# Interface edits in a minibinder against a DUF3225 domain-containing protein

The target is a DUF3225 domain-containing protein from Alphaproteobacteria.

Target sequence: MDDIAEVKYCEQQLREAILHSDVTQLDRLLSDGLIFINQDGARLSKADDIAAHRSDLLAIKTLSEKGECVIQRFGDTATVCLTTEVAGEYADQQFGGTFAYSRIWHQKDGRWQVLLAHCSAVNLTG

Starting minibinder: SEEERRRRARERLKELMKEYNEALGTGEAERKYRELIAFVAEELPDLLYPFKLIADILAYQAAQQ

All structures and binding outcomes described here come from computation, and none has been measured.

## I to M at position 54

The first mutant changes I to M at position 54, in the binder's third helix, and ranks about level with the starting design. Both side chains rest against the target's aromatic Y90 and F95, suggesting that this patch accepts either a branched or a flexible hydrophobic group. Elsewhere, binder N21 gains packing against target Q93, while binder I57 loses target F99. The starting design remains the current lead.

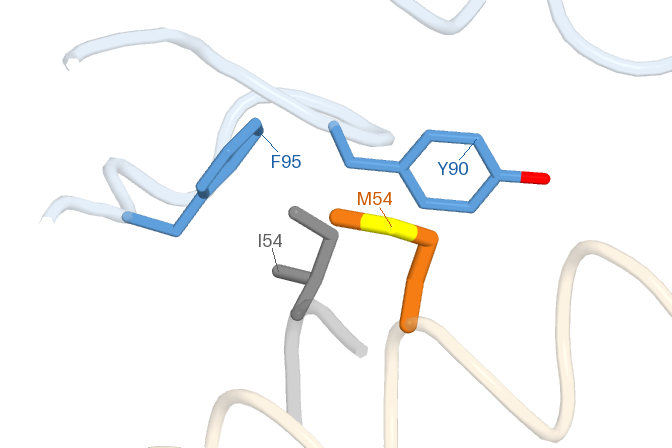
I to M at position 54 beside target Y90 and F95, with the old side chain gray, the new one orange and target residues blue. Throughout, dashed lines are the polar contacts of just the one model drawn; the discussion ignores those that don't recur across predictions.

## L to T at position 53

With L to T at position 53, also in helix 3, computed binding goes up sharply. The leucine only grazes target Q39, whereas the threonine hydrogen bonds to target N38 and makes a backbone hydrogen bond with Q39. Binder I57 also comes into contact with Q39. A small polar residue appears to suit these target amides better than a larger hydrocarbon. This mutant becomes the current lead.

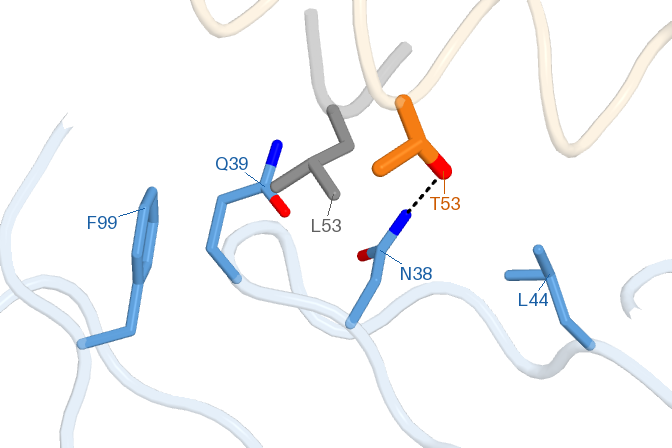
L to T at position 53, with target N38, Q39, L44 and F99.

## F to T at position 51

Changing F to T at position 51, in helix 3, gives a mutant that ranks far lower than the current lead. The phenylalanine lies against target Y90, but the mutant cannot be placed on the target with confidence, so there are no new contacts to explain the result. F51 stays.

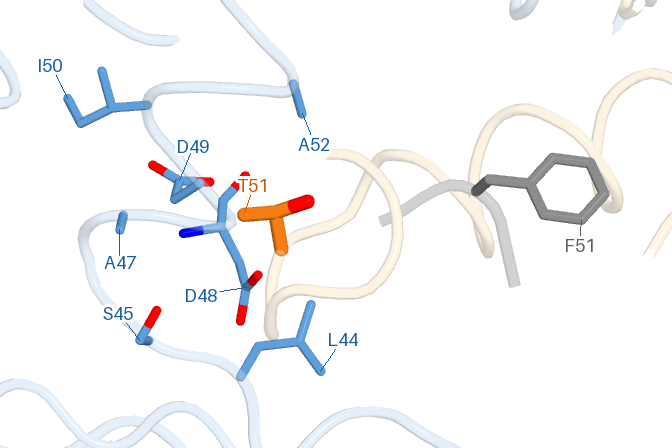
F to T at position 51, laid onto the earlier design's pose, with target residues including L44, D48 and A52.

## K to E at position 14

The mutant with K to E at position 14, in helix 1, is expected to be a much weaker binder. The lysine lies along target L57, A91 and D92, and with glutamate no reliable binding arrangement emerges. Shortening the side chain and putting a negative charge beside the acidic D92 could both contribute. The edit is dropped.

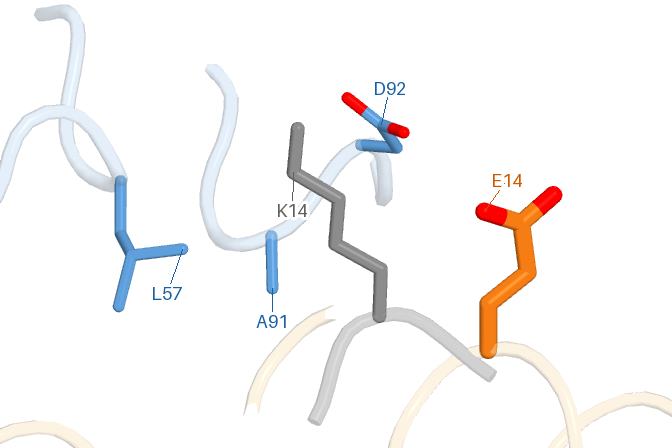
K to E at position 14, laid onto the earlier design's pose, with target L57, A91 and D92.

## K to S at position 14

Computed binding goes down steeply with K to S at position 14. The binder is modelled in a different pose, where the serine hydrogen bonds to target T77 in place of the lysine's contacts with target L57, A91 and D92. Because serine is neutral, repulsion cannot explain both results at this position. The site probably depends on lysine's reach, its positive charge or both, and the current lead keeps K14.

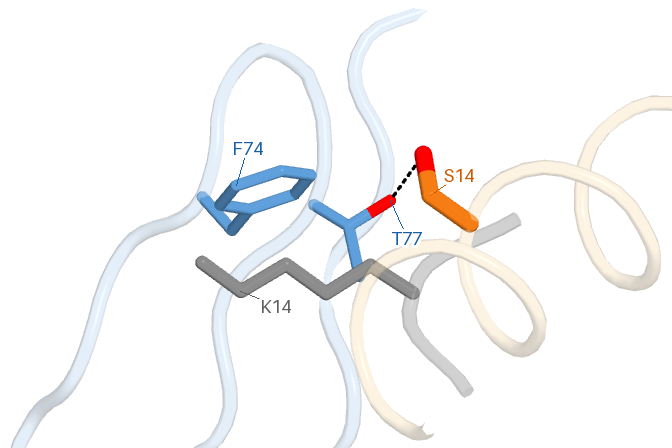
K to S at position 14, with the old binder laid onto the new pose near target F74 and T77.

## F to I at position 51

The mutant carrying F to I at position 51 ranks far lower. Isoleucine still meets target Y90, and binder P50 now touches that ring too. However, binder T53 loses its backbone hydrogen bond with target Q39, and binder I57 also parts from Q39. The cost may therefore arise further along helix 3, even though the local hydrophobic contact survives. The edit is not kept.

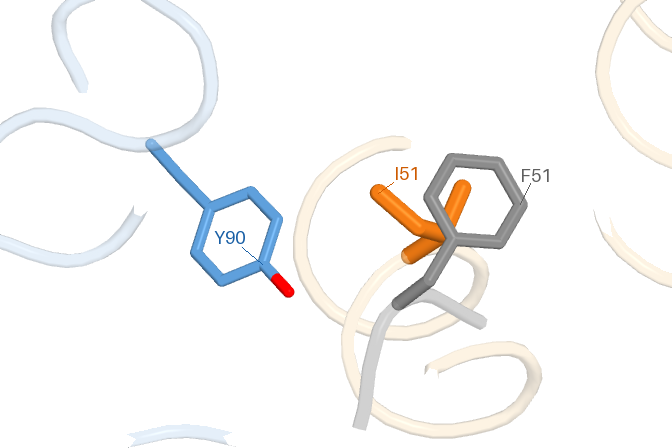
F to I at position 51, with target Y90.

## I to N at position 57

An edit of I to N at position 57, in helix 3, is expected to give a much weaker binder. The isoleucine sits against target Q39, F95 and F99. Asparagine retains only F95 of these and adds a hydrogen bond to the backbone of target G96. That bond seems a poor exchange for nonpolar packing beside the aromatic rings, and I57 stays.

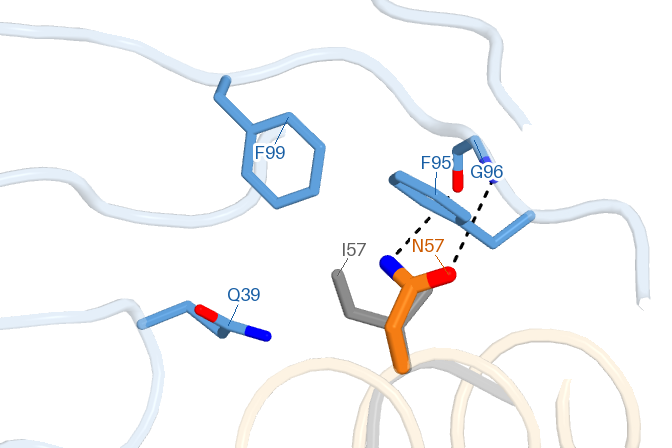
I to N at position 57, with target Q39, F95, G96 and F99.

## K to E at position 18

With K to E at position 18, in helix 1, computed binding goes down by a large margin. Either residue only brushes target Q93, and the sole difference is added packing of binder Q61 against target G96, so the contacts do not explain the drop. The charge reversal might be unfavorable near the target loop bearing D92. The current lead is unchanged.

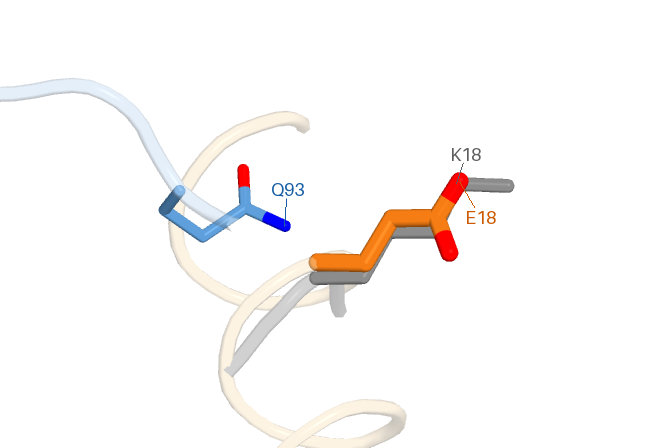
K to E at position 18, with target Q93.

## R to K at position 10

The mutant with R to K at position 10, in helix 1, ranks higher. Lysine preserves the arginine's contact with target L57 and adds a hydrogen bond to the backbone of target S55. Both residues are positively charged, so the gain likely comes from geometry, with the shorter lysine better placed to meet the backbone. This mutant, carrying K10 and T53, becomes the current lead.

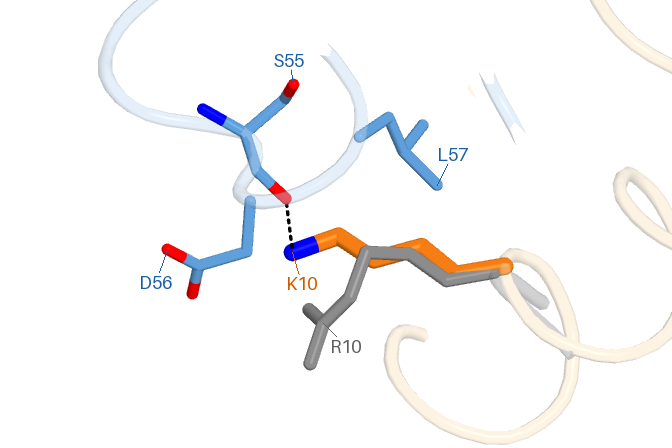
R to K at position 10, with target S55, D56 and L57.

## L to T at position 47

Changing L to T at position 47, in the loop before helix 3, sends computed binding far down. The leucine rests on A51 and S55 of a target helix, while the threonine contacts target L57 instead. Other contacts rearrange as well. Binder L13 picks up target L57 and A91, and binder M17 reaches target Y90, but binder K14, N21 and P50 lose packing against target L57, Q93 and D48, respectively. Leucine's hydrophobic bulk may be what seats this loop on the target helix, and it is retained.

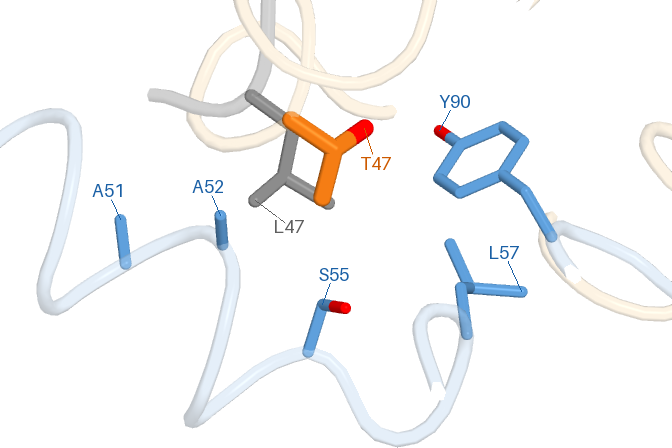
L to T at position 47, with target A51, A52, S55, L57 and Y90.

## M to W at position 17

A much weaker binder is expected from M to W at position 17, in helix 1. Tryptophan touches target A91 and Q93, just as methionine does. Binder K14 gains a salt bridge with target D92 but leaves target L57, and binder T53 adds packing against target N38. These changes do not clearly account for so large a loss, although the rigid ring may fit less easily than a flexible methionine. The edit is dropped.

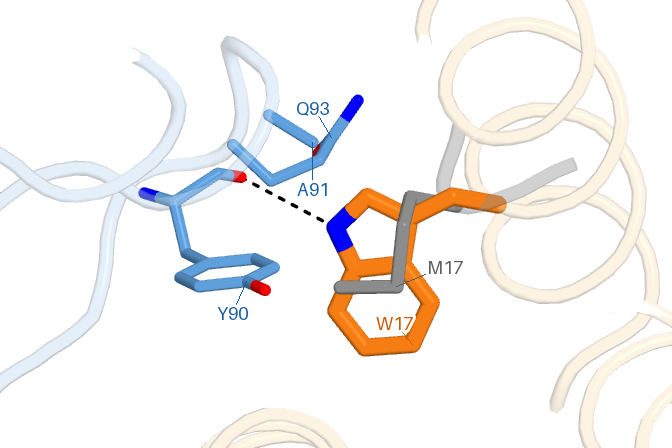
M to W at position 17, with target Y90, A91 and Q93.

## Y to A at position 49

Computed binding is essentially unchanged by Y to A at position 49, early in helix 3. The tyrosine contacts target L44 and D48. Alanine keeps only L44, while binder T53 gains packing against target N38. The aromatic ring thus appears to contribute little, but with no clear gain the current lead keeps Y49.

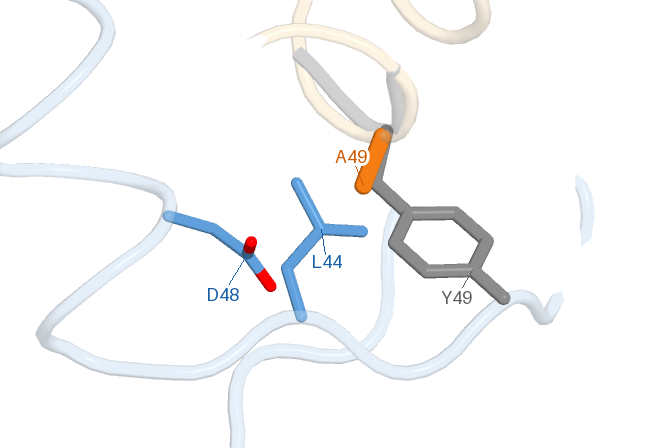
Y to A at position 49, with target L44 and D48.

## F to T at position 51, alongside K10

Applied to the current lead, which now carries K10, F to T at position 51 ranks higher. Threonine stays against target Y90, as phenylalanine does, and also hydrogen bonds to it, which plausibly supplies the gain. Binder N21 loses its packing against target Q93.

The same edit ranks far lower when the binder has R10, and position 10 is the only difference between the two backgrounds. One possibility is that the bond from binder K10 to target S55 steadies the pose enough for a small polar residue to replace the ring. This mutant becomes the current lead, with K10, T51 and T53.

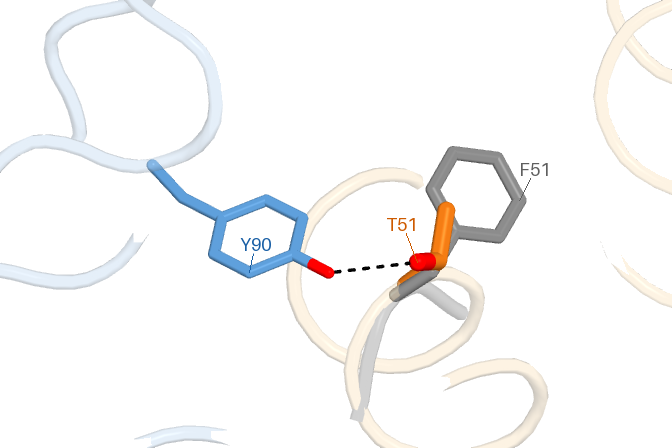
F to T at position 51, with target Y90.

## D to S at position 56

The mutant with D to S at position 56, in helix 3, ranks about the same as the current lead. The aspartate touches target D40, bringing like charges together, and serine replaces that pairing with a hydrogen bond. The exchange looks chemically favorable, and the contacts do not explain why it brings no benefit. Binder D56 stays.

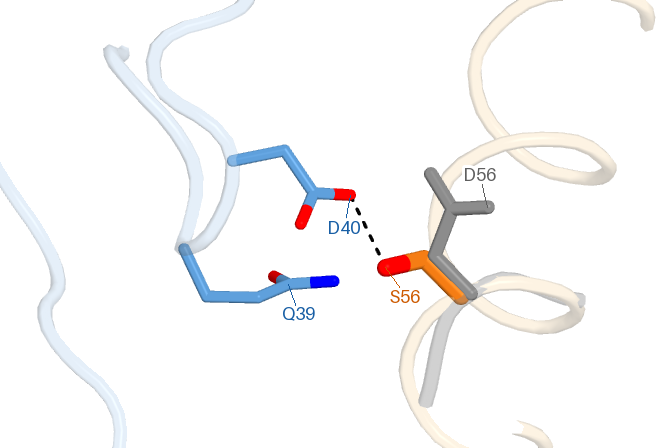
D to S at position 56, with target Q39 and D40.

## K to E at position 14, alongside K10 and T51

In the current lead, K to E at position 14 again sends computed binding sharply down. The lysine's contacts with target L57, A91 and D92 give way to a complex too uncertain to interpret. Binder K10 and T51 evidently do not make up for its loss, and K14 is kept.

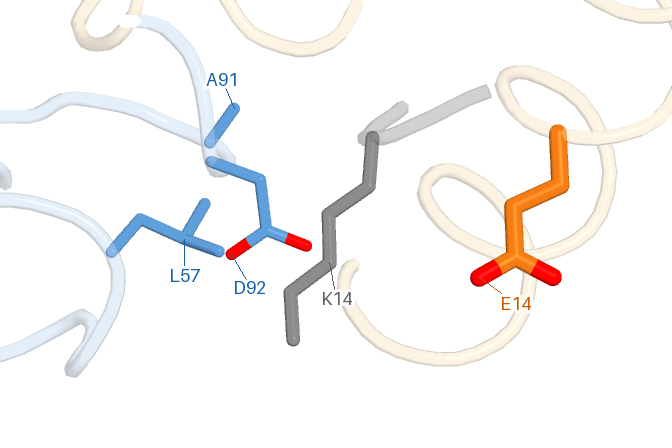
K to E at position 14, overlaid on the earlier design's pose beside target L57, A91 and D92.

## Y to A at position 49, alongside K10 and T51

In the current lead, Y to A at position 49 again leaves the ranking about where it is. This time alanine touches both target L44 and D48, as tyrosine does. Agreement across the two backgrounds suggests that this position does not need a large side chain. The edit is not carried forward.

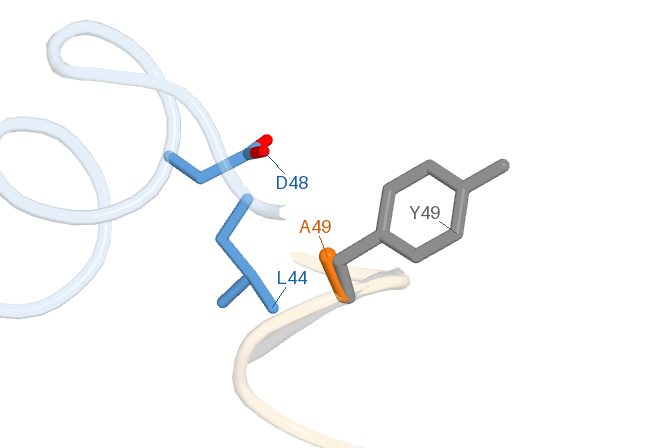
Y to A at position 49, beside target L44 and D48.

## I to V at position 57

The mutant with I to V at position 57 is expected to be a weaker binder. Valine, shorter by one carbon, holds on to target F95 but no longer reaches target Q39 or F99. Asparagine loses the same contacts at a greater cost, though in an earlier background. Together they suggest that both reach and hydrophobic character matter here, and I57 is retained.

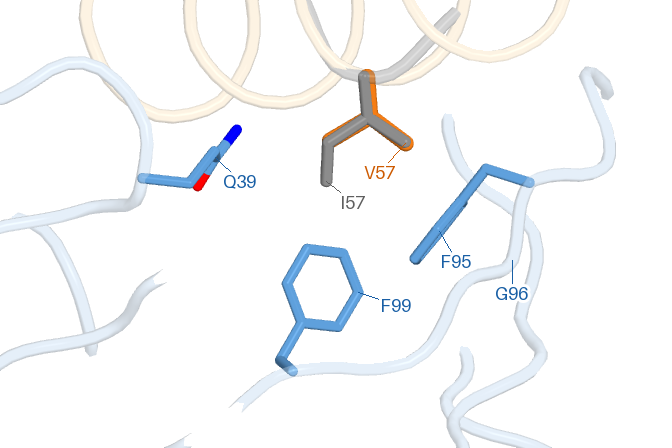
I to V at position 57, with target Q39, F95, G96 and F99.

## The design with K10, T51 and T53

The best design overall combines R to K at position 10, F to T at position 51 and L to T at position 53. It ranks far higher than the start, and its interface is predicted with confidence.

Final sequence: SEEERRRRAKERLKELMKEYNEALGTGEAERKYRELIAFVAEELPDLLYPTKTIADILAYQAAQQ

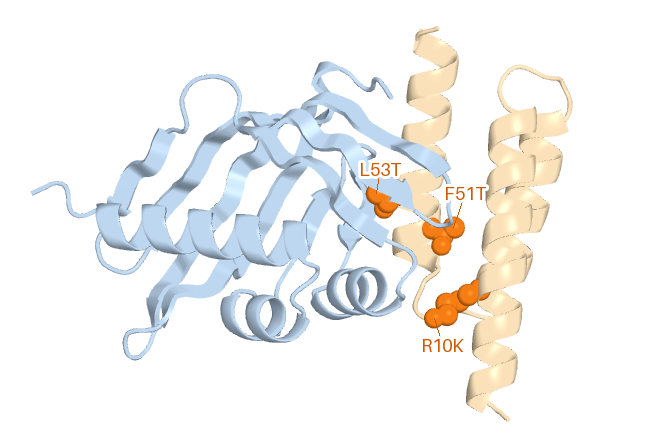
The whole final complex, with the target pale blue, the binder pale orange and the side chains that differ from the start as orange spheres.

## What the predictions favor

Along binder helix 3, the predictions favor hydrophobic side chains over the target's aromatic patch of Y90, F95 and F99. Isoleucine is preferred at binder position 57, while position 54 accepts isoleucine or methionine. Binder L58 and Q61 also lie on target F95, but neither is varied. Beside this patch, small hydrogen-bonding residues do well: threonine at binder position 53 for target N38 and Q39, and threonine at 51 for target Y90, the latter favored with binder K10 but not R10. Binder positions 49 and 56 tolerate alanine and serine, respectively.

On binder helix 1, the predictions favor lysine at 10 to meet the backbone of target S55, lysine at 14 across target L57, A91 and D92, and methionine at 17. In the binder loop, they favor leucine at 47 against target A51 and S55. They weigh against glutamate at binder position 14 or 18, serine at 14, tryptophan at 17, threonine at 47, and a shorter or polar residue at 57. Isoleucine at 51 is also disfavored, although it is tried only alongside R10.